Designing a nanobody against DicA

The target is the bacterial transcriptional repressor DicA: MAGTNSDQKSIANRLKSAREQAGLSQGQVAKLVGMHRPTISEIEAGRRSVKAQEVSTFSELYEVSEDWLLSGMEHLTTTIELAARELKGLTPDDLNTVLNTIRRLRTCREADNE

The starting nanobody, numbered sequentially along its chain: DVQLVESGGGLVQAGGSLRLSCAASGFTVSKRNMYWGRQAPGKGREWVSGILRSGGNTAYASSVKGRFTISRDNAKNTLYLQMNNLKPEDTALYYCVKLKSGGVPNPDSTESYQYWGQGTQVTVSS

A model of the two together, with the target as the first chain:
């Protein structure tokens, strides 16, 4: 069940970090999303769980994924998923450029082993 | 490359109006949350208004609510701030602001993820 004290506190910390790095006060967030400022404060303190609809709202506001808010996903896993999505939109020439860059990074590592 | 270029500032008498523009390049304005901020002489930066990408919800600082209107023109990729009934305390350098692309919040960092333009000066004389 989402909302255990441990999960609730972790989600609260990520919400606070996202807000602070977005440069928004709790009051500004309250105005933008139509919530009361005390509700934002209680959520960020871990005293109130975040509802599913509210996760979507915060994801939209802070421009971060719902998965990251809810689970704190290993950045690598989330980064790989985002990269895959971006790669699907590339032309073959652009994709080759990206692949060559990846190969170059890996080749530098292999040259050190020789 | 992301660029935010503000224009439309100037000198205006109290009670007057100005419309600020923010021409954006390197991203699509309708796909990002956008904000206006300002910095008055000798003061810190102040959040003025915001408009959300989804649904177009808007919010305003108490000091400007009812007088300022944030909007955007998606065809021109441009953010606007209509400022009516201007007061001397509105004198400031006005900036448009967005969040940086691809940022993932890092709780061990104090780095802001905001992009600020160069600003356009608004001076309101009494």
């Amino acid at each position: 069940m989402a909302g255990t004290n441990s999960d609730q506190k972790s989600i609260a910390n990520r919400l606070k970090s996202a807000r602070e790095q977005a440069g928004l006060s709790q009051g500004q967030v309250a105005k933008l999303v139509g919530m009361h400022r005390p509700t934002i404060s209680e959520i960020e303190a871990g005293r109130r769980s975040v509802k599913a609809q509210e996760v979507s709202t915060f994801s939209e506001l802070y421009e971060v994924s719902e998965d990251w808010l809810l689970s704190g996903m290993e950045h690598l896993t989330t980064t790989i998923e985002l990269a895959a999505r971006e790669l699907k939109g590339l032309t073959p020439d652009d994709l080759n450029t990206v692949l060559n860059t990846i190969r170059r990074l890996r080749t530098c590592r292999e040259a050190d082993n020789e | 490359d992301v660029q935010l270029v503000e224009s439309g500032g100037g000198l205006v008498q109290a009670g007057g109006s100005l419309r600020l523009s923010c021409a954006a390049s390197g991203f699509t304005v309708s796909k990002r949350n956008m904000y206006w901020g300002r910095q008055a002489p000798g003061k810190g930066r102040e959040w003025v208004s915001g408009i959300l990408r989804s649904g177009g919800n808007t919010a305003y600082a108490s000091s400007v609510k009812g007088r300022f209107t944030i909007s955007r023109d998606n065809a021109k990729n441009t953010l606007y701030l209509q400022m009516n009934n201007l007061k001397p305390e509105d004198t400031a350098l006005y900036y448009c602001v967005k969040l940086k692309s691809g940022g993932v919040p890092n709780p061990d960092s104090t780095e802001s993820y905001q992009y600020w333009g160069q600003g356009t000066q608004v001076t309101v004389s009494s």

All structures and changes in binding described here come from computation, and none is an experimental observation.

Design 1. Binder N33, in CDR1, hydrogen-bonds to the backbone of target E60 and L61, and through its own backbone to E63. What follows from N to V at position 33?

Prediction: The design is far inferior to the starting nanobody by the score, and the mutation is dropped. No reliable binding arrangement emerges. Valine's side chain cannot form hydrogen bonds, so the nanobody probably loses an anchor to the target backbone.

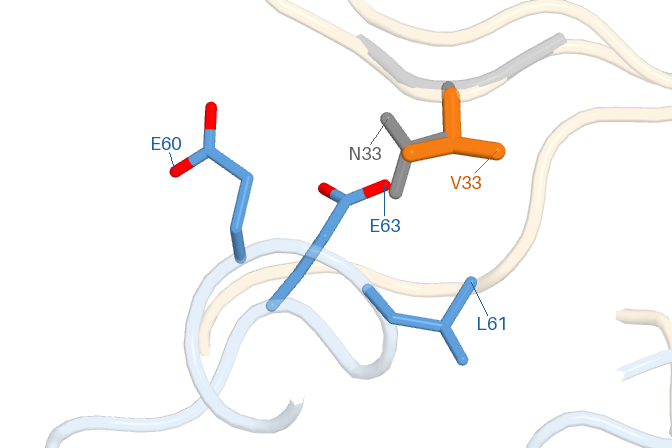
N to V at position 33, overlaid on the earlier pose, with the old side chain gray, the new one orange and target E60, L61 and E63 blue. Each close-up shows one of several predicted models, with close polar atoms joined by dashes; the discussion ignores those that don't recur across predictions.

Design 2. In CDR3, binder P105 rests against target S17, A18, V64 and W68. How does P to K at position 105 compare with the starting nanobody?

Prediction: It is superior by the score and becomes the current lead. K105 makes a backbone hydrogen bond to W68, and binder P107 gains one to target S17. Removing proline's rigid ring may let the loop settle differently, which could matter more than the added charge.

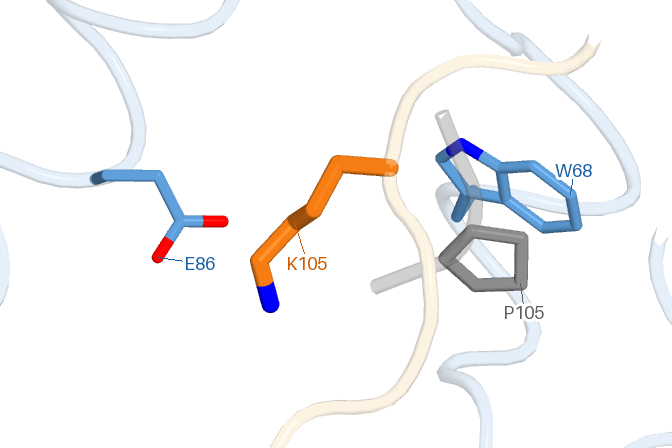
P to K at position 105 near target W68 and E86, with the old binder overlaid on the new pose.

Design 3. Binder Y113, also in CDR3, lies against target Q21 and A22 and shares a backbone-to-backbone hydrogen bond with Q21. What does Y to L at position 113 do?

Prediction: Superior to the current lead by the score, this design replaces it and carries both mutations forward. L113 keeps the bond and packing with Q21 but leaves A22, and binder W47 loses contact with target L24. Leucine may simply fit more easily, though the contacts do not explain the gain.

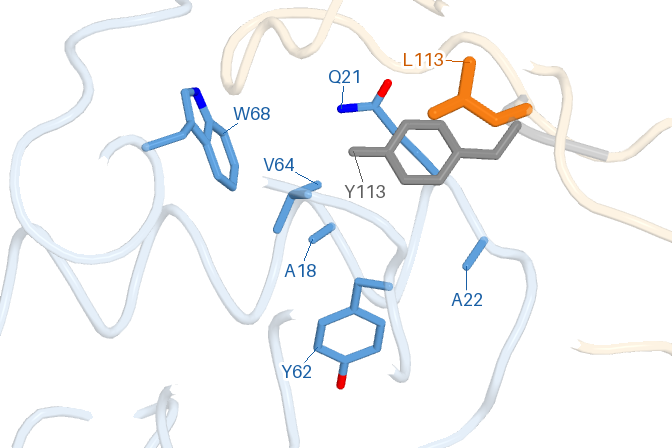
Y to L at position 113, with target A18, Q21, A22, Y62, V64 and W68.

Design 4. In the current lead, CDR3 residue V104 only grazes target Q21. What is the effect of V to Q at position 104?

Prediction: The score is about level, so the lead stands. Q104 finds no lasting partner, while binder P107 trades its bond to target S17 for packing on W68. This side chain appears to contribute little.

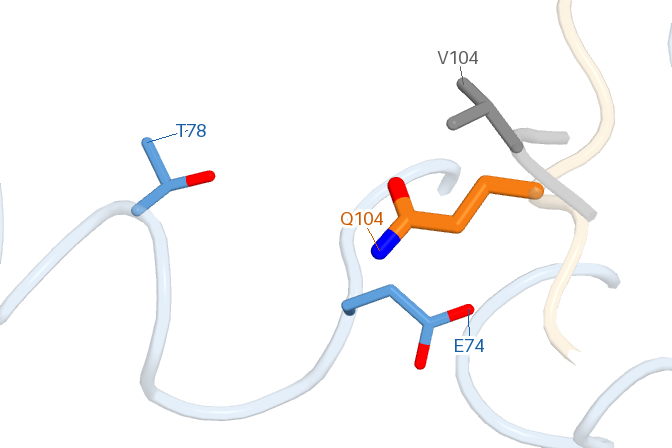
V to Q at position 104, with target E74 and T78.

Design 5. Binder R32, in CDR1, forms a salt bridge with target E63. How does the nanobody fare with R to G at position 32?

Prediction: By the score it is far inferior to the current lead, which is kept. G32 hardly reaches E63. Binder W47 comes away from target L32, although binder Y35 gains packing on L24. Losing the charge pair is the likely cost, perhaps compounded by glycine's flexibility.

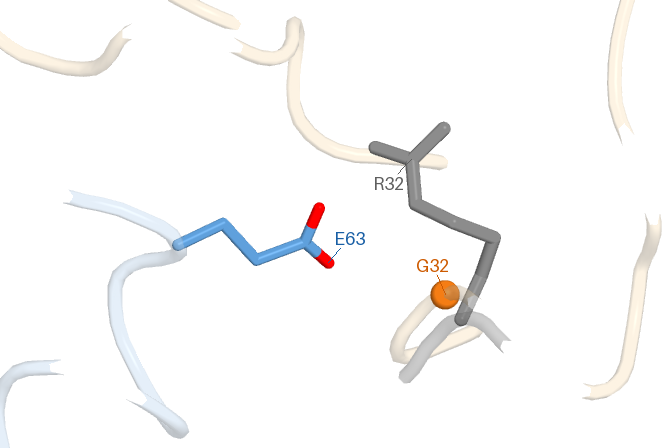
R to G at position 32, with target E63.

Design 6. Binder L99, in CDR3, nestles against target A22, Y62 and E63. What comes of L to S at position 99?

Prediction: The current lead stays, as this design is far inferior by the score. The complex cannot be modelled with confidence. Small, polar serine probably leaves empty the space that leucine fills.

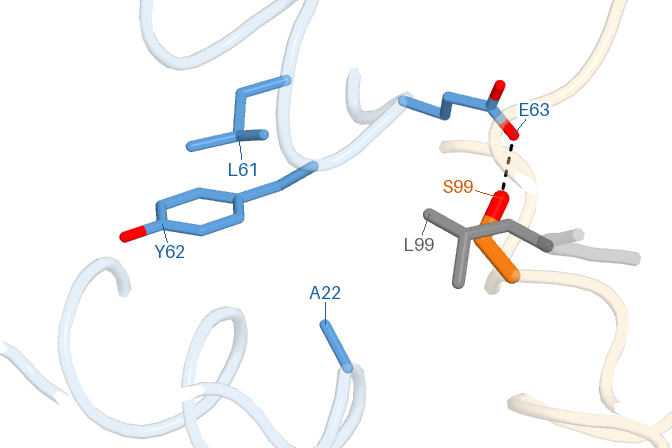
L to S at position 99, with target A22, L61, Y62 and E63.

Design 7. CDR2 residue N57 makes only glancing contact with target L32. What happens with N to F at position 57?

Prediction: The result is inferior to the current lead by the score and is set aside. F57 still just brushes L32. The contacts show no clear cause, but an aromatic ring with little to pack against may be left exposed to water.

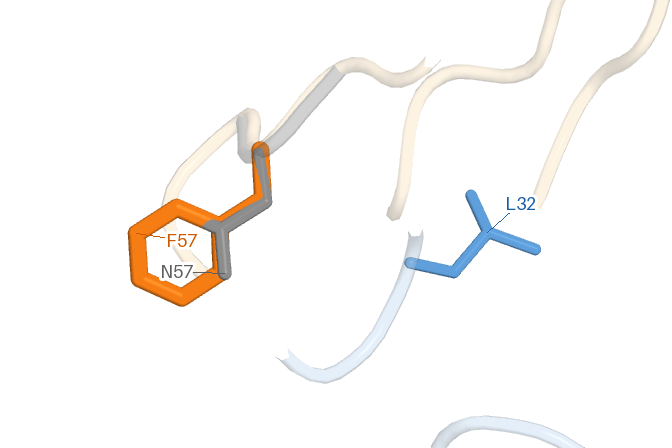
N to F at position 57 near target L32, with the old binder overlaid on the new pose.

Design 8. Binder S54, in CDR2, hydrogen-bonds to target E60. Where does S to A at position 54 leave the design?

Prediction: It is roughly even by the score with the current lead, which remains. A54 lacks the hydroxyl and scarcely meets E60. The bond seems dispensable, perhaps because water can satisfy the glutamate equally well.

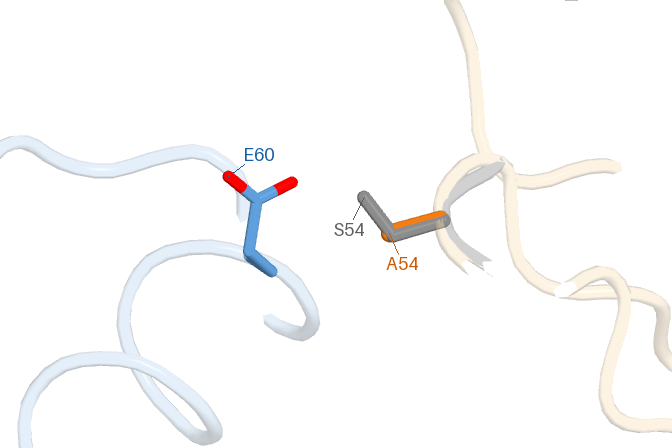
S to A at position 54 near target E60, with the old binder overlaid on the new pose.

Design 9. The current lead has L99 packed against target A22, Y62 and E63. What about L to A at position 99?

Prediction: This design is far inferior by the score and is discarded. As with serine, no dependable pose is found. Alanine is nonpolar, so the two results together suggest that the site needs leucine's bulk.

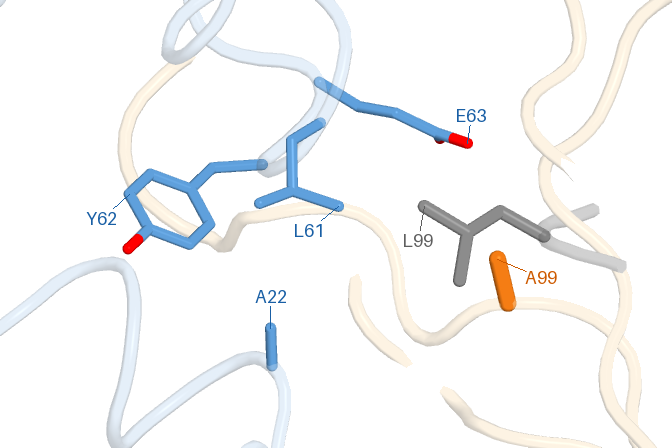
L to A at position 99, with target A22, L61, Y62 and E63.

Design 10. Binder A59, in CDR2, sits against target K31 and L32. How does A to M at position 59 turn out?

Prediction: The score marks it as far inferior, leaving the current lead in place. M59 packs on L32 but not K31, and binder Y60 loses its backbone hydrogen bond to K31. Binder N33 gains packing on target E63. The longer side chain probably pushes apart a closely fitted patch.

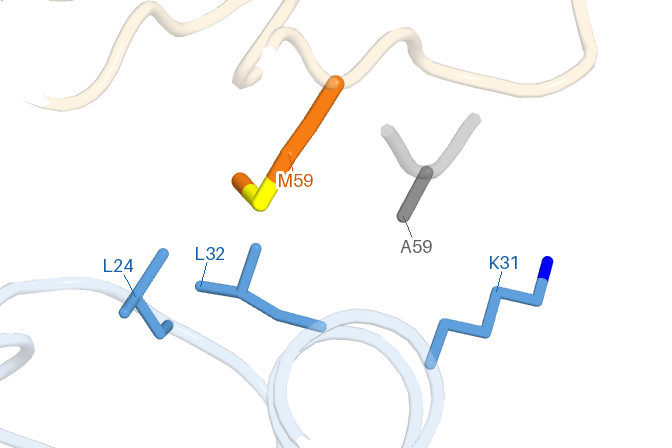
A to M at position 59, with target L24, K31 and L32.

Design 11. CDR2 residue L52 makes hydrophobic contact with target L32. What is the result of L to M at position 52?

Prediction: The design is comparable by the score, and the current lead is retained. M52 keeps L32 and also reaches target E60 and L61. Flexible methionine seems to suit the space, but wider contact brings no clear gain in predicted binding.

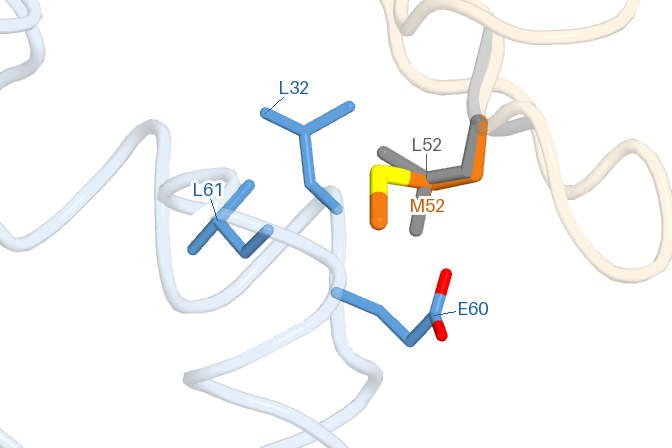
L to M at position 52 near target L32, E60 and L61, with the old binder overlaid on the new pose.

Design 12. In the current lead, binder N33 hydrogen-bonds to the backbone of target E60 and L61. How does N to W at position 33 perform?

Prediction: Far inferior by the score, it is not carried forward. Its placement on the target is uncertain. Valine and tryptophan differ greatly in size yet share this outcome, suggesting that asparagine's compact, hydrogen-bonding amide is what counts.

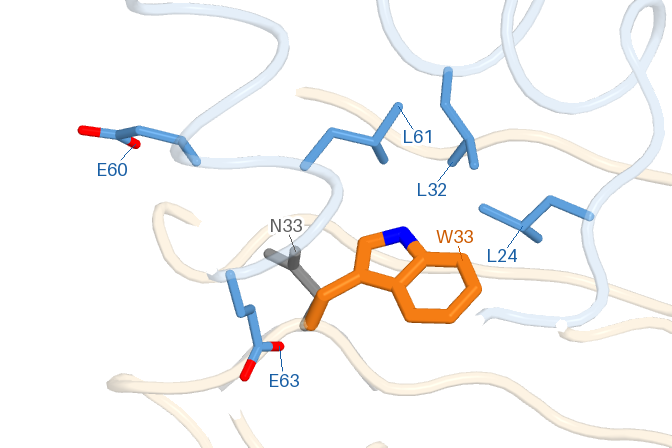
N to W at position 33, overlaid on the earlier pose, with target L24, L32, E60, L61 and E63.

Design 13. Binder Y35, in CDR1, lightly contacts target L24, L32 and L61. What does Y to W at position 35 bring?

Prediction: The current lead holds, since the design is inferior by the score. W35 packs more fully on L24 and L32, so the contacts alone do not account for the decline. The larger ring may crowd its neighbours.

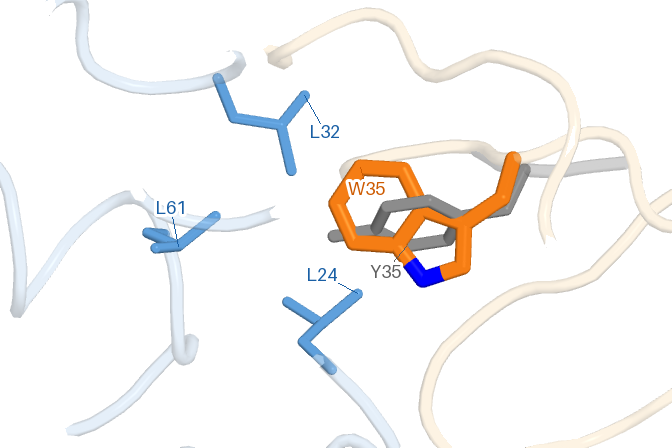
Y to W at position 35, with target L24, L32 and L61.

Design 14. The current lead has binder L52 resting on target L32. What follows from L to F at position 52?

Prediction: By the score, the design is far inferior, and the lead is unchanged. F52 packs on target L32 and L61, and binder R53 on E60. However, binder W47 loses L32 and binder Y60 loses its backbone bond to target K31. A rigid ring may displace these framework contacts where pliable methionine can adapt.

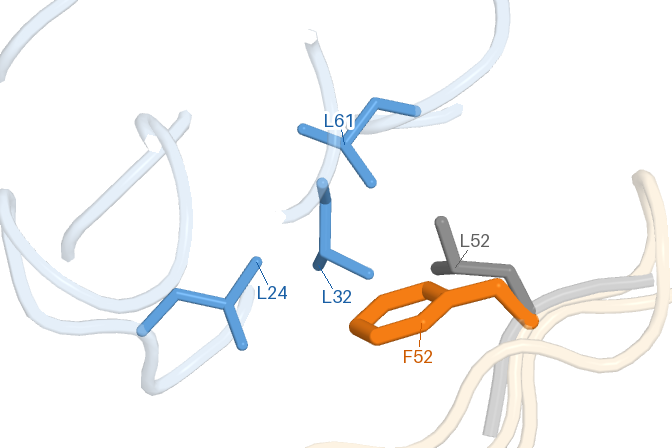
L to F at position 52 near target L24, L32 and L61, with the old binder overlaid on the new pose.

Design 15. Binder T58, in CDR2, has only slight contact with target K31. How does T to Q at position 58 compare?

Prediction: The two are about equal by the score, so the current lead continues. Q58 has no consistent target contact. Binder L52 and R53 gain packing on target E60, and S54 gains a backbone bond to it. The tolerance suggests that position 58 faces mostly solvent.

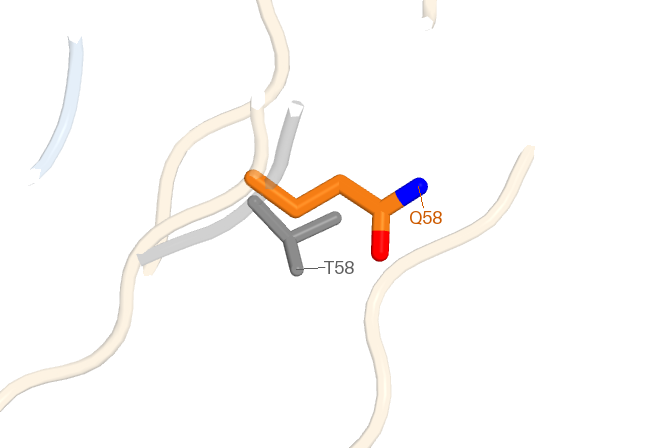
Close-up of T to Q at position 58, with no target residue near enough to draw.

Design 16. CDR3 residue S112 just skims target Q21. What happens with S to G at position 112?

Prediction: The design is far inferior to the current lead by the score and is dropped. G112 has no stable target contact, and the backbone bonds from binder N106 to target Q21 and from binder P107 to target S17 disappear. Binder W47 shifts from target L32 to L24. Glycine may loosen the loop that positions these bonds.

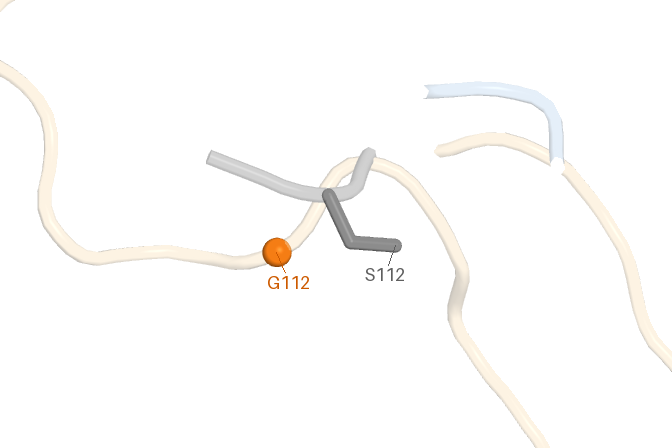
S to G at position 112, with the old binder overlaid on the new pose and no target residue near enough to draw.

The best design overall is design 3, with P to K at position 105 and Y to L at position 113. It is superior to the start by the score, and its interface is predicted with confidence.

Its sequence is: DVQLVESGGGLVQAGGSLRLSCAASGFTVSKRNMYWGRQAPGKGREWVSGILRSGGNTAYASSVKGRFTISRDNAKNTLYLQMNNLKPEDTALYYCVKLKSGGVKNPDSTESLQYWGQGTQVTVSS

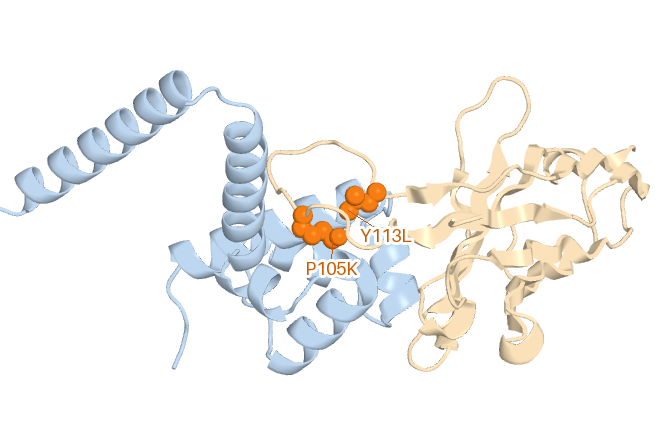
The final complex, with the target pale blue, the binder pale orange and the side chains that differ from the start as orange spheres.

For this target, the predictions favor three anchors on the binder: a positive arginine at 32 for target E63, asparagine at 33 for the backbone of target E60 and L61, and a leucine-sized hydrophobic side chain at 99 against target A22, Y62 and E63. Around target K31 and L32, they favor small alanine at 59 and leucine or methionine at 52, preserving the contacts of binder W47 and Y60.

In CDR3, the predictions prefer lysine to proline at 105 and leucine to tyrosine at 113, and they favor keeping serine at 112, probably to support the loop's backbone bonds to target S17 and Q21. Binder positions 54, 58 and 104 each tolerate the one substitution tried. The predictions argue against shrinking or replacing the anchors, putting glycine at 112, and adding bulky side chains at 35, 52, 57 or 59, even where these make more contact.